Q: The target is a putative T6SS immunity periplasmic lipoprotein from Erwinia, possibly just one domain of it: MKKSLFLFMVMMLLSGCGLQDYPVFRYQGEVFVPDDNLVCIKSASNDMLTFYTISSTEDDHKTDLAVGRDIKKQYPDTCIRLVLTPGVEYTMLYILNGVKYRVVFDSNGTINRSP

The starting antibody Fv, numbered sequentially along each chain, is: VH: EVQLQESGPSLVKPSQTLSLTCSVTGDSITSGYWSWIRKFPGNKLEYMGYINYEGYTFYHPSLKSRISITRDTSKNQHYLQLSSVTTEDTATYYCANRNLPYWGEGTLVTVSA VL: DIVLTQSPATLSVTPGDSVSLSCRASQSVFFELHWYQQKSHESPRLLIKYAKYRASGIPSRFSGSGSGTDFTLSINSVETEDFGMYFCQQTVDDSYTFGGGTKLEIK

The two are predicted to dock like this:
Amino acid sequence: MKKSLFLFMVMMLLSGCGLQDYPVFRYQGEVFVPDDNLVCIKSASNDMLTFYTISSTEDDHKTDLAVGRDIKKQYPDTCIRLVLTPGVEYTMLYILNGVKYRVVFDSNGTINRSP
Amino acid sequence: EVQLQESGPSLVKPSQTLSLTCSVTGDSITSGYWSWIRKFPGNKLEYMGYINYEGYTFYHPSLKSRISITRDTSKNQHYLQLSSVTTEDTATYYCANRNLPYWGEGTLVTVSA
Amino acid sequence: DIVLTQSPATLSVTPGDSVSLSCRASQSVFFELHWYQQKSHESPRLLIKYAKYRASGIPSRFSGSGSGTDFTLSINSVETEDFGMYFCQQTVDDSYTFGGGTKLEIK
């Protein structure tokens, strides 16, 4: 593929005509699980969390198990109450300082590489 | 059940390289963080470093010039190498999983002429 | 580096006593502070994770409290099996520093 055509296609997909175009959540996130009913986003203390969703493999990610939209929270106040089932794989998408993160984790707090 | 087992020589001469293996069963080392910790005579614990699920390593600054942590995902093992050892490196060496706080049994390594 | 200072260095007690072990951080570790027990000839055993959450299988006589820079491990009614070393550890930064330990011994 020619460089010019590839760059044009990427720009068309990412920016479009509006400022509300959301690129794929591409940055590797970091979480920890203090208890099987709590998942916390690890970040710098002045980073601003504005969005998150959590879904799981239990229903092929069809529904949000937890969601925060248009929030303003900072570490350490970035823990999310959710009962985590052993053997289930969870994915969190979140926005921290405008940067879009993805993390895959389980009830023990083990982080898997994001696809 | 995650199990970790350290193996390697129990006696190393000064100036040589200490090499240890951690064999992991019950989980894959391609997820989580895999650590080396040592306990000195006198009960002081020192965190040495880790290798994570992406192969990224962190080393304690005091060891940075002498330490290497590597892995072989096909064998589900990770390895510690500590070069230029002295008698001050005599310790019990543990491997551990950060996210599931399981520790190996530990292996005493003595550095002596 | 974040320094963790544990006090007292040695604590001598009679079984049945209740005790508190202190861990003080040189800078805030928020709630990323963990407590380990190590008995003679054994590997360290996680007791309390993230300041206050008991690890699986840990008896309820163990509890943790604190945040920021000041943390406490409490043992309510010490049993003979509880004697040994107790360490705190922080995981806020990648140095994962341990405290110097408190030895809990029989009076």
């Amino acid at each position: 593929m020619k460089k010019s055509l590839f760059l044009f296609m990427v720009m068309m997909l990412l920016s479009g005509c509006g400022l509300q175009d959301y690129p794929v959540f591409r940055y590797q996130g970091e979480v920890f699980v203090p208890d099987d009913n709590l998942v916390c986003i690890k970040s710098a203390s002045n980073d601003m969390l504005t969005f998150y969703t959590i879904s799981s493999t239990e229903d092929d990610h069809k529904t949000d198990l937890a969601v925060g939209r248009d929030i303003k929270k900072q570490y350490p106040d970035t823990c999310i109450r959710l009962v985590l089932t052993p053997g289930v794989e969870y994915t969190m998408l979140y926005i921290l300082n405008g940067v879009k993160y993805r993390v895959v984790f389980d009830s023990n707090g083990t982080i898997n590489r994001s696809p | 059940e995650v199990q970790l087992q350290e193996s390697g020589p129990s006696l190393v001469k000064p100036s040589q390289t200490l090499s240890l293996t951690c064999s992991v069963t019950g989980d894959s080392i391609t997820s989580g963080y895999w650590s080396w910790i040592r306990k000195f005579p006198g009960n002081k614990l020192e965190y040495m470093g880790y290798i994570n699920y992406e192969g990224y390593t962190f080393y304690h600054p005091s060891l940075k010039s002498r330490i290497s942590i590597t892995r072989d995902t096909s064998k589900n093992q990770h390895y510690l190498q500590l070069s230029s050892v002295t008698t001050e490196d005599t310790a019990t060496y543990y491997c551990a999983n950060r996210n599931l706080p399981y520790w190996g049994e530990g292996t005493l390594v003595t550095v002596s002429a | 580096d974040i320094v963790l200072t544990q006090s007292p260095a040695t604590l001598s007690v009679t079984p049945g006593d209740s005790v508190s072990l202190s861990c003080r951080a040189s800078q805030s570790v928020f709630f990323e502070l963990h407590w380990y027990q190590q008995k003679s000839h054994e590997s360290p055993r996680l007791l309390i994770k993230y300041a206050k959450y008991r690890a699986s299988g840990i008896p309820s006589r163990f509890s943790g409290s604190g945040s920021g820079t000041d943390f406490t491990l409490s043992i309510n009614s010490v049993e003979t099996e509880d004697f040994g070393m107790y360490f705190c550890q922080q995981t806020v930064d990648d140095s994962y520093t341990f405290g110097g330990g408190t030895k809990l011994e029989i009076k």

A: All structures and binding effects here are model predictions, so experiments might show something different.

Q: VL Phe30 rests against target Ser45, Tyr75 and Pro76. Quick sanity check on VL Phe30→Lys: predicted gain, loss, or wash?

A: A large loss. The variant has no reliable bound arrangement. A flexible, charged lysine is probably a poor substitute for a flat ring against tyrosine and proline.

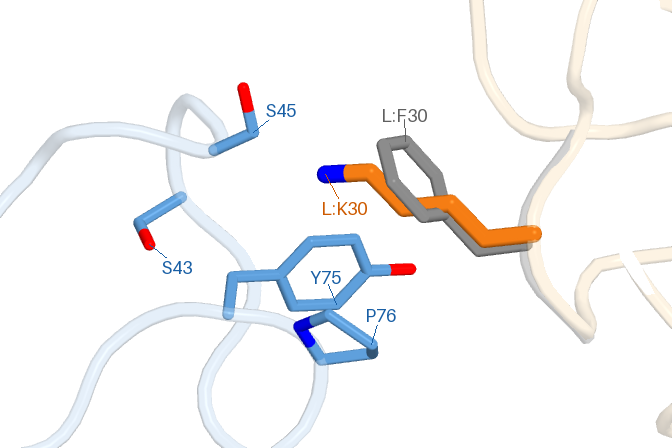
VL Phe30→Lys is overlaid on the reference pose near target Ser45, Tyr75 and Pro76, with the old side chain gray, the new one orange and target residues blue. The close-ups each come from a single predicted structure, whose polar contacts are dashed; only those that persist from model to model count as bonds in the text.

Q: VL Glu32 touches target Phe32, forms a salt bridge with Lys42 and hydrogen-bonds to Tyr75. Assuming VL Glu32→Val were built, would it beat the reference, the best design so far?

A: Probably not; it is predicted to fall far short, with no dependable docking. Valine can make neither polar interaction, which suggests the carboxylate matters here.

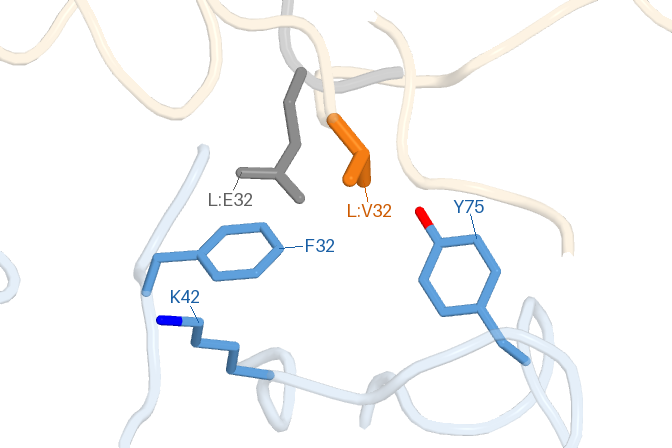
VL Glu32→Val is shown with target Phe32, Lys42 and Tyr75.

Q: VL Tyr53 lies against target Pro34 and Asp35. Briefly: VL Tyr53→Asn and predicted binding?

A: It impairs it severely, leaving the Fv's placement uncertain. Aromatic rings stack well on proline, and asparagine likely offers too little surface to do the same.

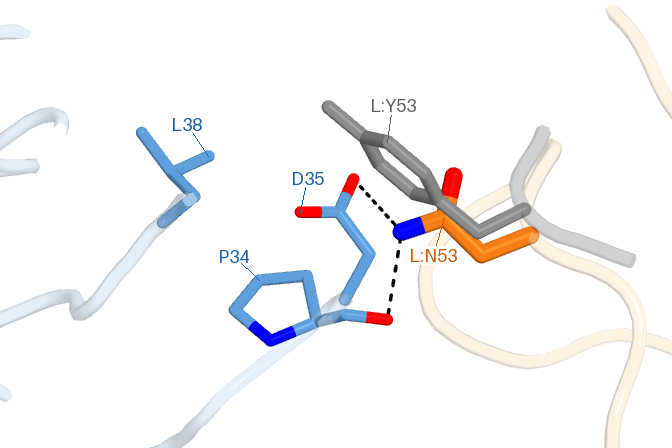
VL Tyr53→Asn is shown with target Pro34, Asp35 and Leu38.

Q: VL Thr91 hydrogen-bonds to target Lys42 through its backbone. Does modelled binding survive VL Thr91→Ser intact?

A: Yes, and it improves, so this variant becomes the reference. Serine keeps the same backbone bond, and the contacts don't explain why dropping a methyl group helps.

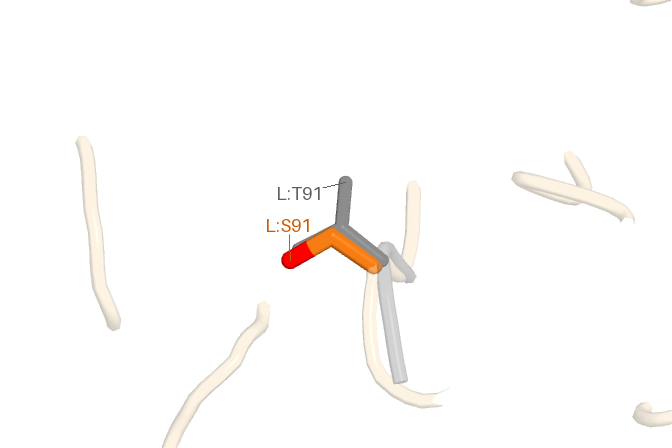
VL Thr91→Ser is shown with no target residue near enough to draw.

Q: VH Gly32 shares a backbone-to-backbone hydrogen bond with target Ile111, while VL Phe31 contacts target Phe32, Cys40 and Pro76. Is VH Gly32→Glu/VL Phe31→Ile an expected gain, loss, or wash?

A: A wash, so the reference stays. The pose shifts: VH Glu32 forms a salt bridge with target Arg113, and VL Ile31 meets target Pro34. The VH Ser31 backbone also bonds to target Arg113, and VL Phe30 reaches target Cys79. However, VH Tyr53 leaves target Ile111, and VH Arg98 comes close to the like charge of target Arg113. Gains and losses plausibly cancel.

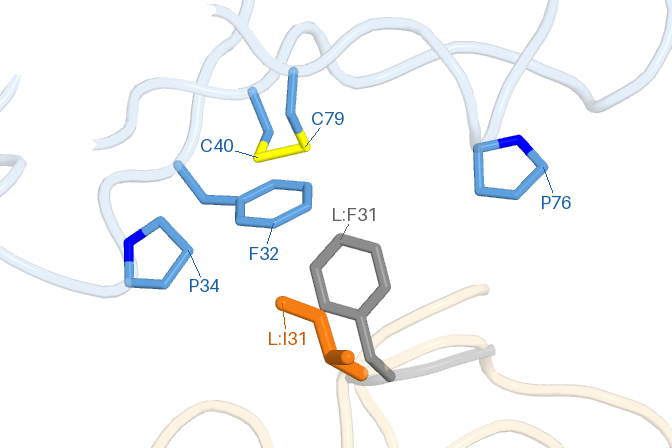
VL Phe31→Ile is shown with target Phe32, Pro34, Cys40, Pro76 and Cys79.

Q: VH Glu54 only grazes target Gln28 and Arg113 in the reference, and VL Tyr50 sits against target Phe32 and Pro34. Would VH Glu54→Leu/VL Tyr50→Ile bind better if built?

A: Probably not; it is predicted to be far weaker, and no convincing complex emerges. Losing the ring at VL position 50 is the likelier cause, given its closer contact, but removing an acid near target Arg113 could contribute.

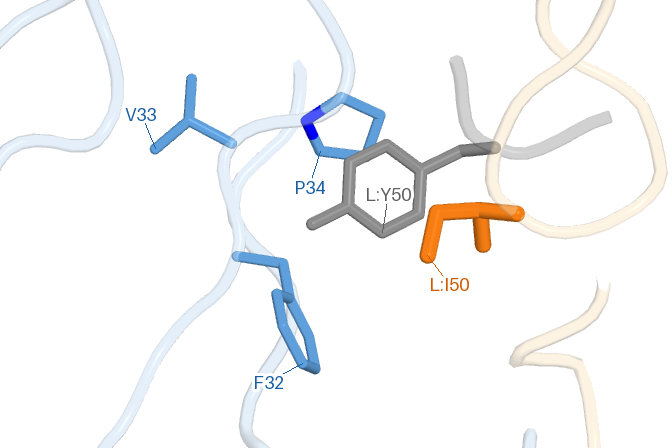
VL Tyr50→Ile is shown with target Phe32, Val33 and Pro34.

Q: VL Tyr50 and VL Tyr53 both touch target Pro34, the former also reaching Phe32 and the latter Asp35. What does VL Tyr50→Leu/Tyr53→Arg do to predicted binding?

A: It impairs it greatly, and the binding mode is unresolved. Leucine remains hydrophobic and arginine could in principle pair with aspartate, but together they apparently cannot replace the rings around the proline.

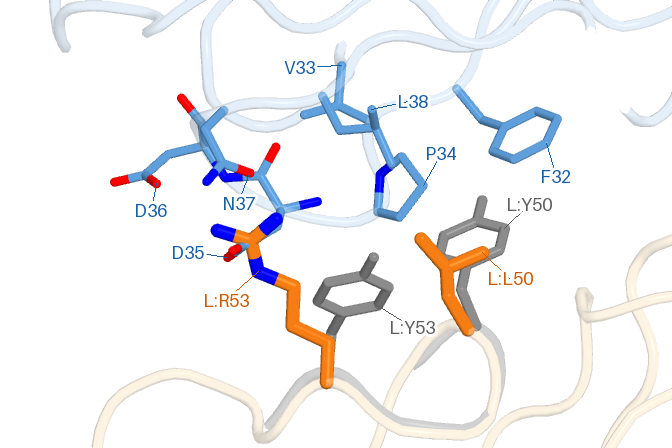
VL Tyr50→Leu/Tyr53→Arg is overlaid on the reference pose beside target Phe32, Pro34 and Asp35.

Q: Take those same tyrosines over target Phe32, Pro34 and Asp35. Does computed binding survive VL Tyr50→Gln/Tyr53→Ser intact?

A: No, it weakens drastically, without a trustworthy pose. Smaller polar side chains presumably leave the target's phenylalanine and proline poorly covered, though the individual effects cannot be separated.

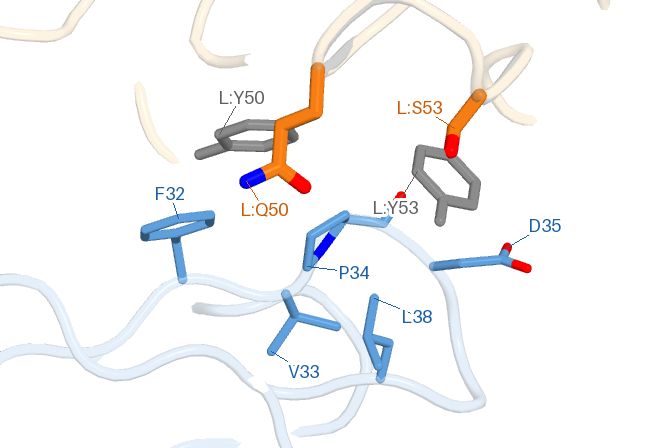
VL Tyr50→Gln/Tyr53→Ser is overlaid on the reference pose beside target Phe32, Pro34 and Asp35.

Q: VH Ser31 touches target Asn112, and VL Asp94 has no lasting contact with the target. Quick check on VH Ser31→Arg/VL Asp94→Ser: predicted gain, loss, or wash?

A: A gain, and both replacements enter the reference. VH Arg31 forms a salt bridge with target Asp106 and lies along Thr110 and Asn112, while VL Ser94 stays out of contact. The arginine's reach and charge offer a likely explanation, but neither replacement is tried alone.

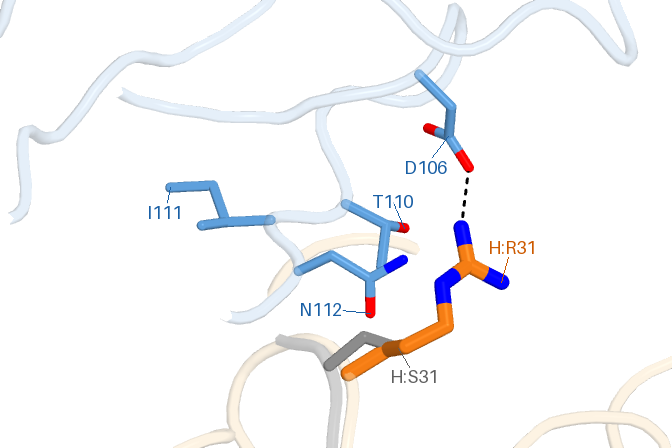
VH Ser31→Arg is shown with target Asp106, Thr110, Ile111 and Asn112.

Q: VH Leu100 leans on target Asn108, and VL Tyr53 on target Pro34 and Asp35. If built, would VH Leu100→Val/VL Tyr53→Arg beat the reference?

A: Probably not; predicted binding falls far short. The shorter VH Val100 loses touch with the target. VL Arg53 still meets target Pro34 and hydrogen-bonds to the backbones of Val33 and Ser107, and VL Phe31 gains target Pro34. But VH Arg31 pulls away from target Asn112, and VL Glu32 no longer nestles against target Lys42. The new bonds apparently don't repay the lost fit, and either replacement could be responsible.

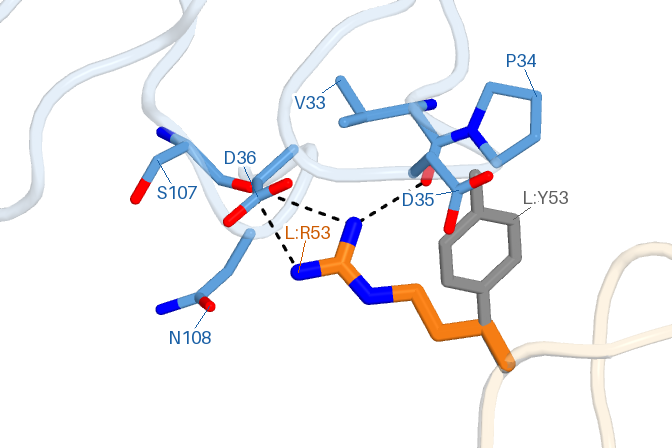
VL Tyr53→Arg is shown near target Val33, Pro34, Asp35 and Ser107, with the old binder overlaid on the new pose.

Q: VL Val29 makes no persistent target contact. VL Glu32 touches target Phe32, pairs with Lys42 and bonds to Tyr75. Briefly: VL Val29→Ile/Glu32→Met and expected binding?

A: It impairs it heavily, and the Fv finds no credible placement. Methionine has the length but lacks the charge. Together with the valine result at VL position 32, this points to a need for the acid, although VL Ile29 may also disturb the loop.

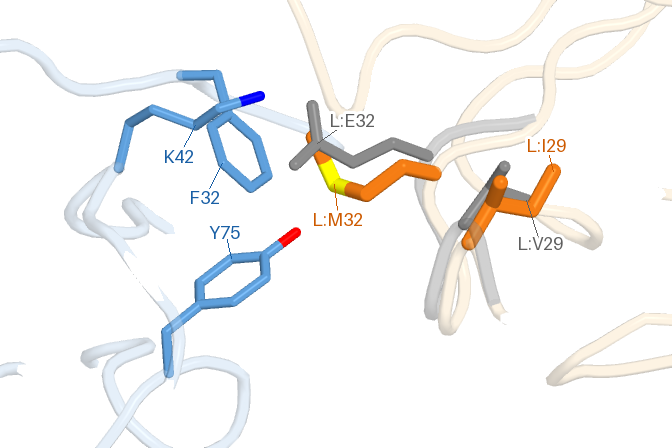
VL Val29→Ile/Glu32→Met is overlaid on the reference pose near target Phe32, Lys42 and Tyr75.

Q: VL Phe31 fits against target Phe32, Cys40 and Pro76. Does predicted binding survive VL Phe31→Leu intact?

A: No, it weakens, and the reference stands. Leucine keeps target Phe32 but loses Cys40 and Pro76, so the ring seems to span this hydrophobic patch better. Isoleucine broke even here earlier, but with another replacement and a shifted pose.

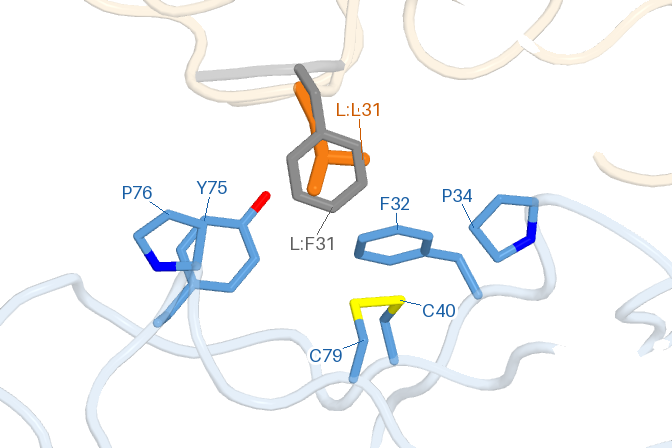
VL Phe31→Leu is shown with target Phe32, Cys40 and Pro76.

Q: VH Gly32 has its backbone bond to target Ile111. Is VH Gly32→Tyr a modelled gain, loss, or wash?

A: A large loss. The tyrosine touches target Thr110, but the backbone bond disappears. VH Arg31 loses target Asp106 and Thr110, and VH Tyr53 loses target Ile111. Glycine probably lets the backbones approach closely, which would also explain why the glutamate variant lacks this bond.

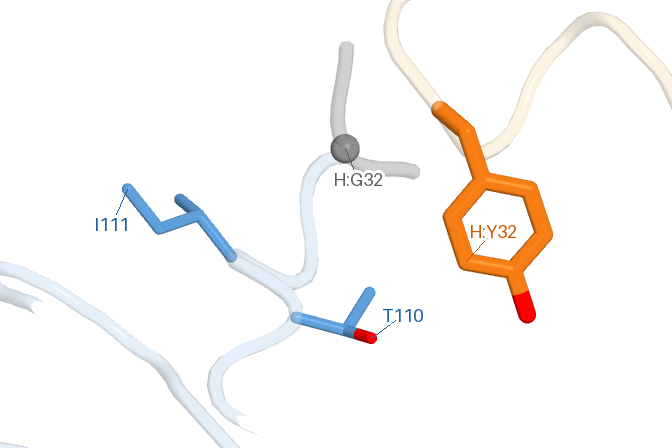
VH Gly32→Tyr is shown with target Thr110 and Ile111.

Q: VL Ser91 and VL Val92 both hydrogen-bond to target Lys42 through their backbones. Assuming VL Ser91→Thr/Val92→Lys were built, would it beat the reference?

A: Probably not; they are predicted to be even, so neither replacement is kept. Both bonds persist, as suits contacts made by the main chain. Restoring threonine carries no evident cost here, so serine's advantage may depend on context, or the lysine may offset its loss.

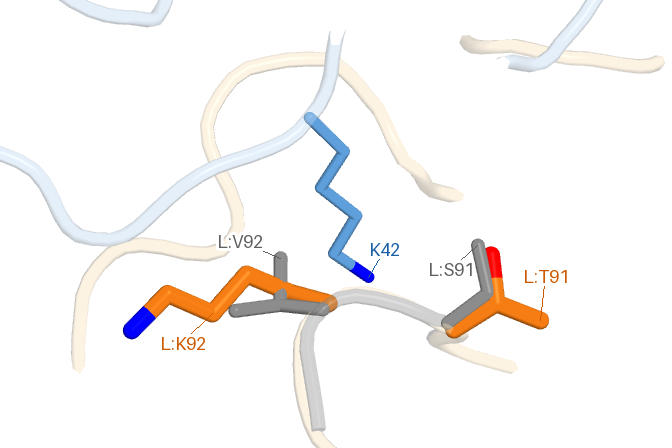
VL Ser91→Thr/Val92→Lys is shown with target Lys42.

Q: VH Arg98 pairs with target Glu30 in the starting design, but in the reference neither it nor VL Tyr96 holds a steady target contact. What does VH Arg98→Gln/VL Tyr96→Arg do to computed binding?

A: It improves it, and this variant becomes the reference. Neither new side chain engages the target consistently, so their contacts don't explain the gain. An indirect effect on loop shape or charge distribution is possible.

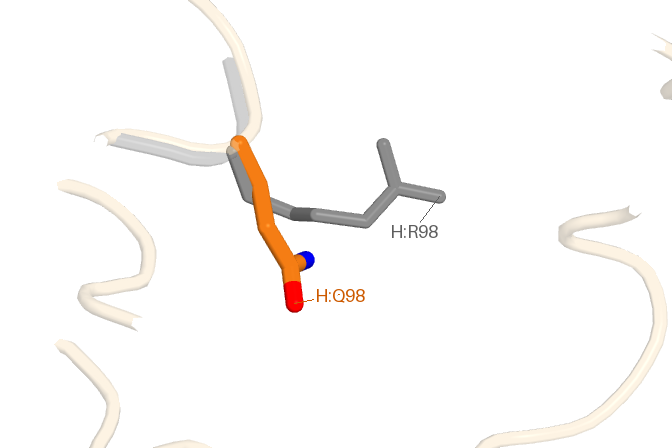
VH Arg98→Gln is shown with no target residue within drawing range.

Q: VL Val92 binds target Lys42 through its backbone. Does expected binding survive VL Val92→Gln intact?

A: Yes, intact but no better, so valine stays. Glutamine keeps the bond, as lysine does, suggesting that the side chain matters little here.

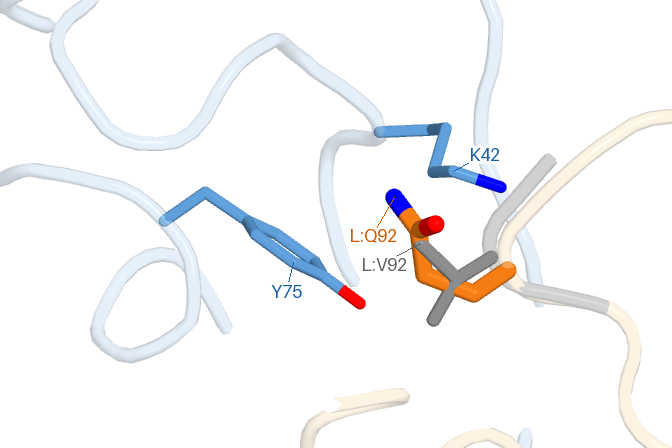
VL Val92→Gln is shown with target Lys42 and Tyr75.

Q: Which design comes out best overall?

A: The one carrying VH Ser31→Arg/Arg98→Gln and VL Thr91→Ser/Asp94→Ser/Tyr96→Arg. It is predicted to bind far better than the start, with a confidently modelled interface.

Its sequence is: VH: EVQLQESGPSLVKPSQTLSLTCSVTGDSITRGYWSWIRKFPGNKLEYMGYINYEGYTFYHPSLKSRISITRDTSKNQHYLQLSSVTTEDTATYYCANQNLPYWGEGTLVTVSA VL: DIVLTQSPATLSVTPGDSVSLSCRASQSVFFELHWYQQKSHESPRLLIKYAKYRASGIPSRFSGSGSGTDFTLSINSVETEDFGMYFCQQSVDSSRTFGGGTKLEIK

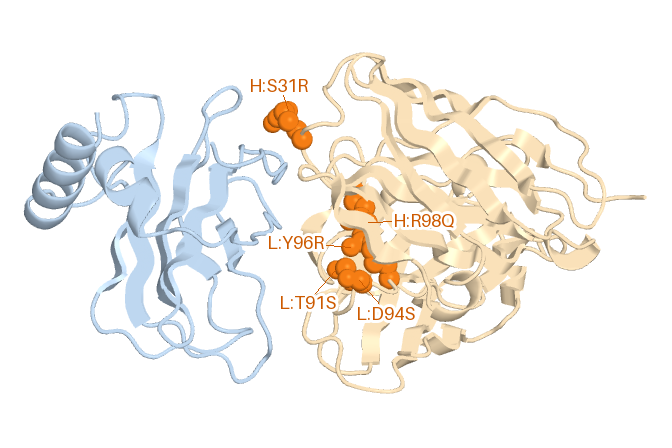
The whole final complex is shown with the target pale blue, the binder pale orange and side chains that differ from the start as orange spheres.

Q: What does this target want from a binder?

A: On the VL side, the predictions favor aromatic rings: VL Phe30 against target Tyr75 and Pro76, VL Phe31 against target Phe32 and Pro76, and VL Tyr50 and Tyr53 around target Pro34. The case for VL Tyr50 rests only on paired replacements. Target Lys42 is best met by the acid of VL Glu32 and the backbones of VL positions 91 and 92, where side chains have more freedom.

On the VH side, they favor a long, positive residue at VH position 31 reaching target Asp106, and VH Gly32 bonding to target Ile111. VH Leu100 against target Asn108 seems worth keeping. VH Tyr33 and Tyr53 hydrogen-bond to target Glu30, and VH Asn99 to the backbone of target Gly109, though none of these is varied. VH Gln98 and VL Ser94 and Arg96 accompany predicted gains without steady contacts of their own.

The predictions argue against trading the VL rings for aliphatic, small polar or charged side chains, removing the charge of VL Glu32, or putting a bulky ring at VH position 32.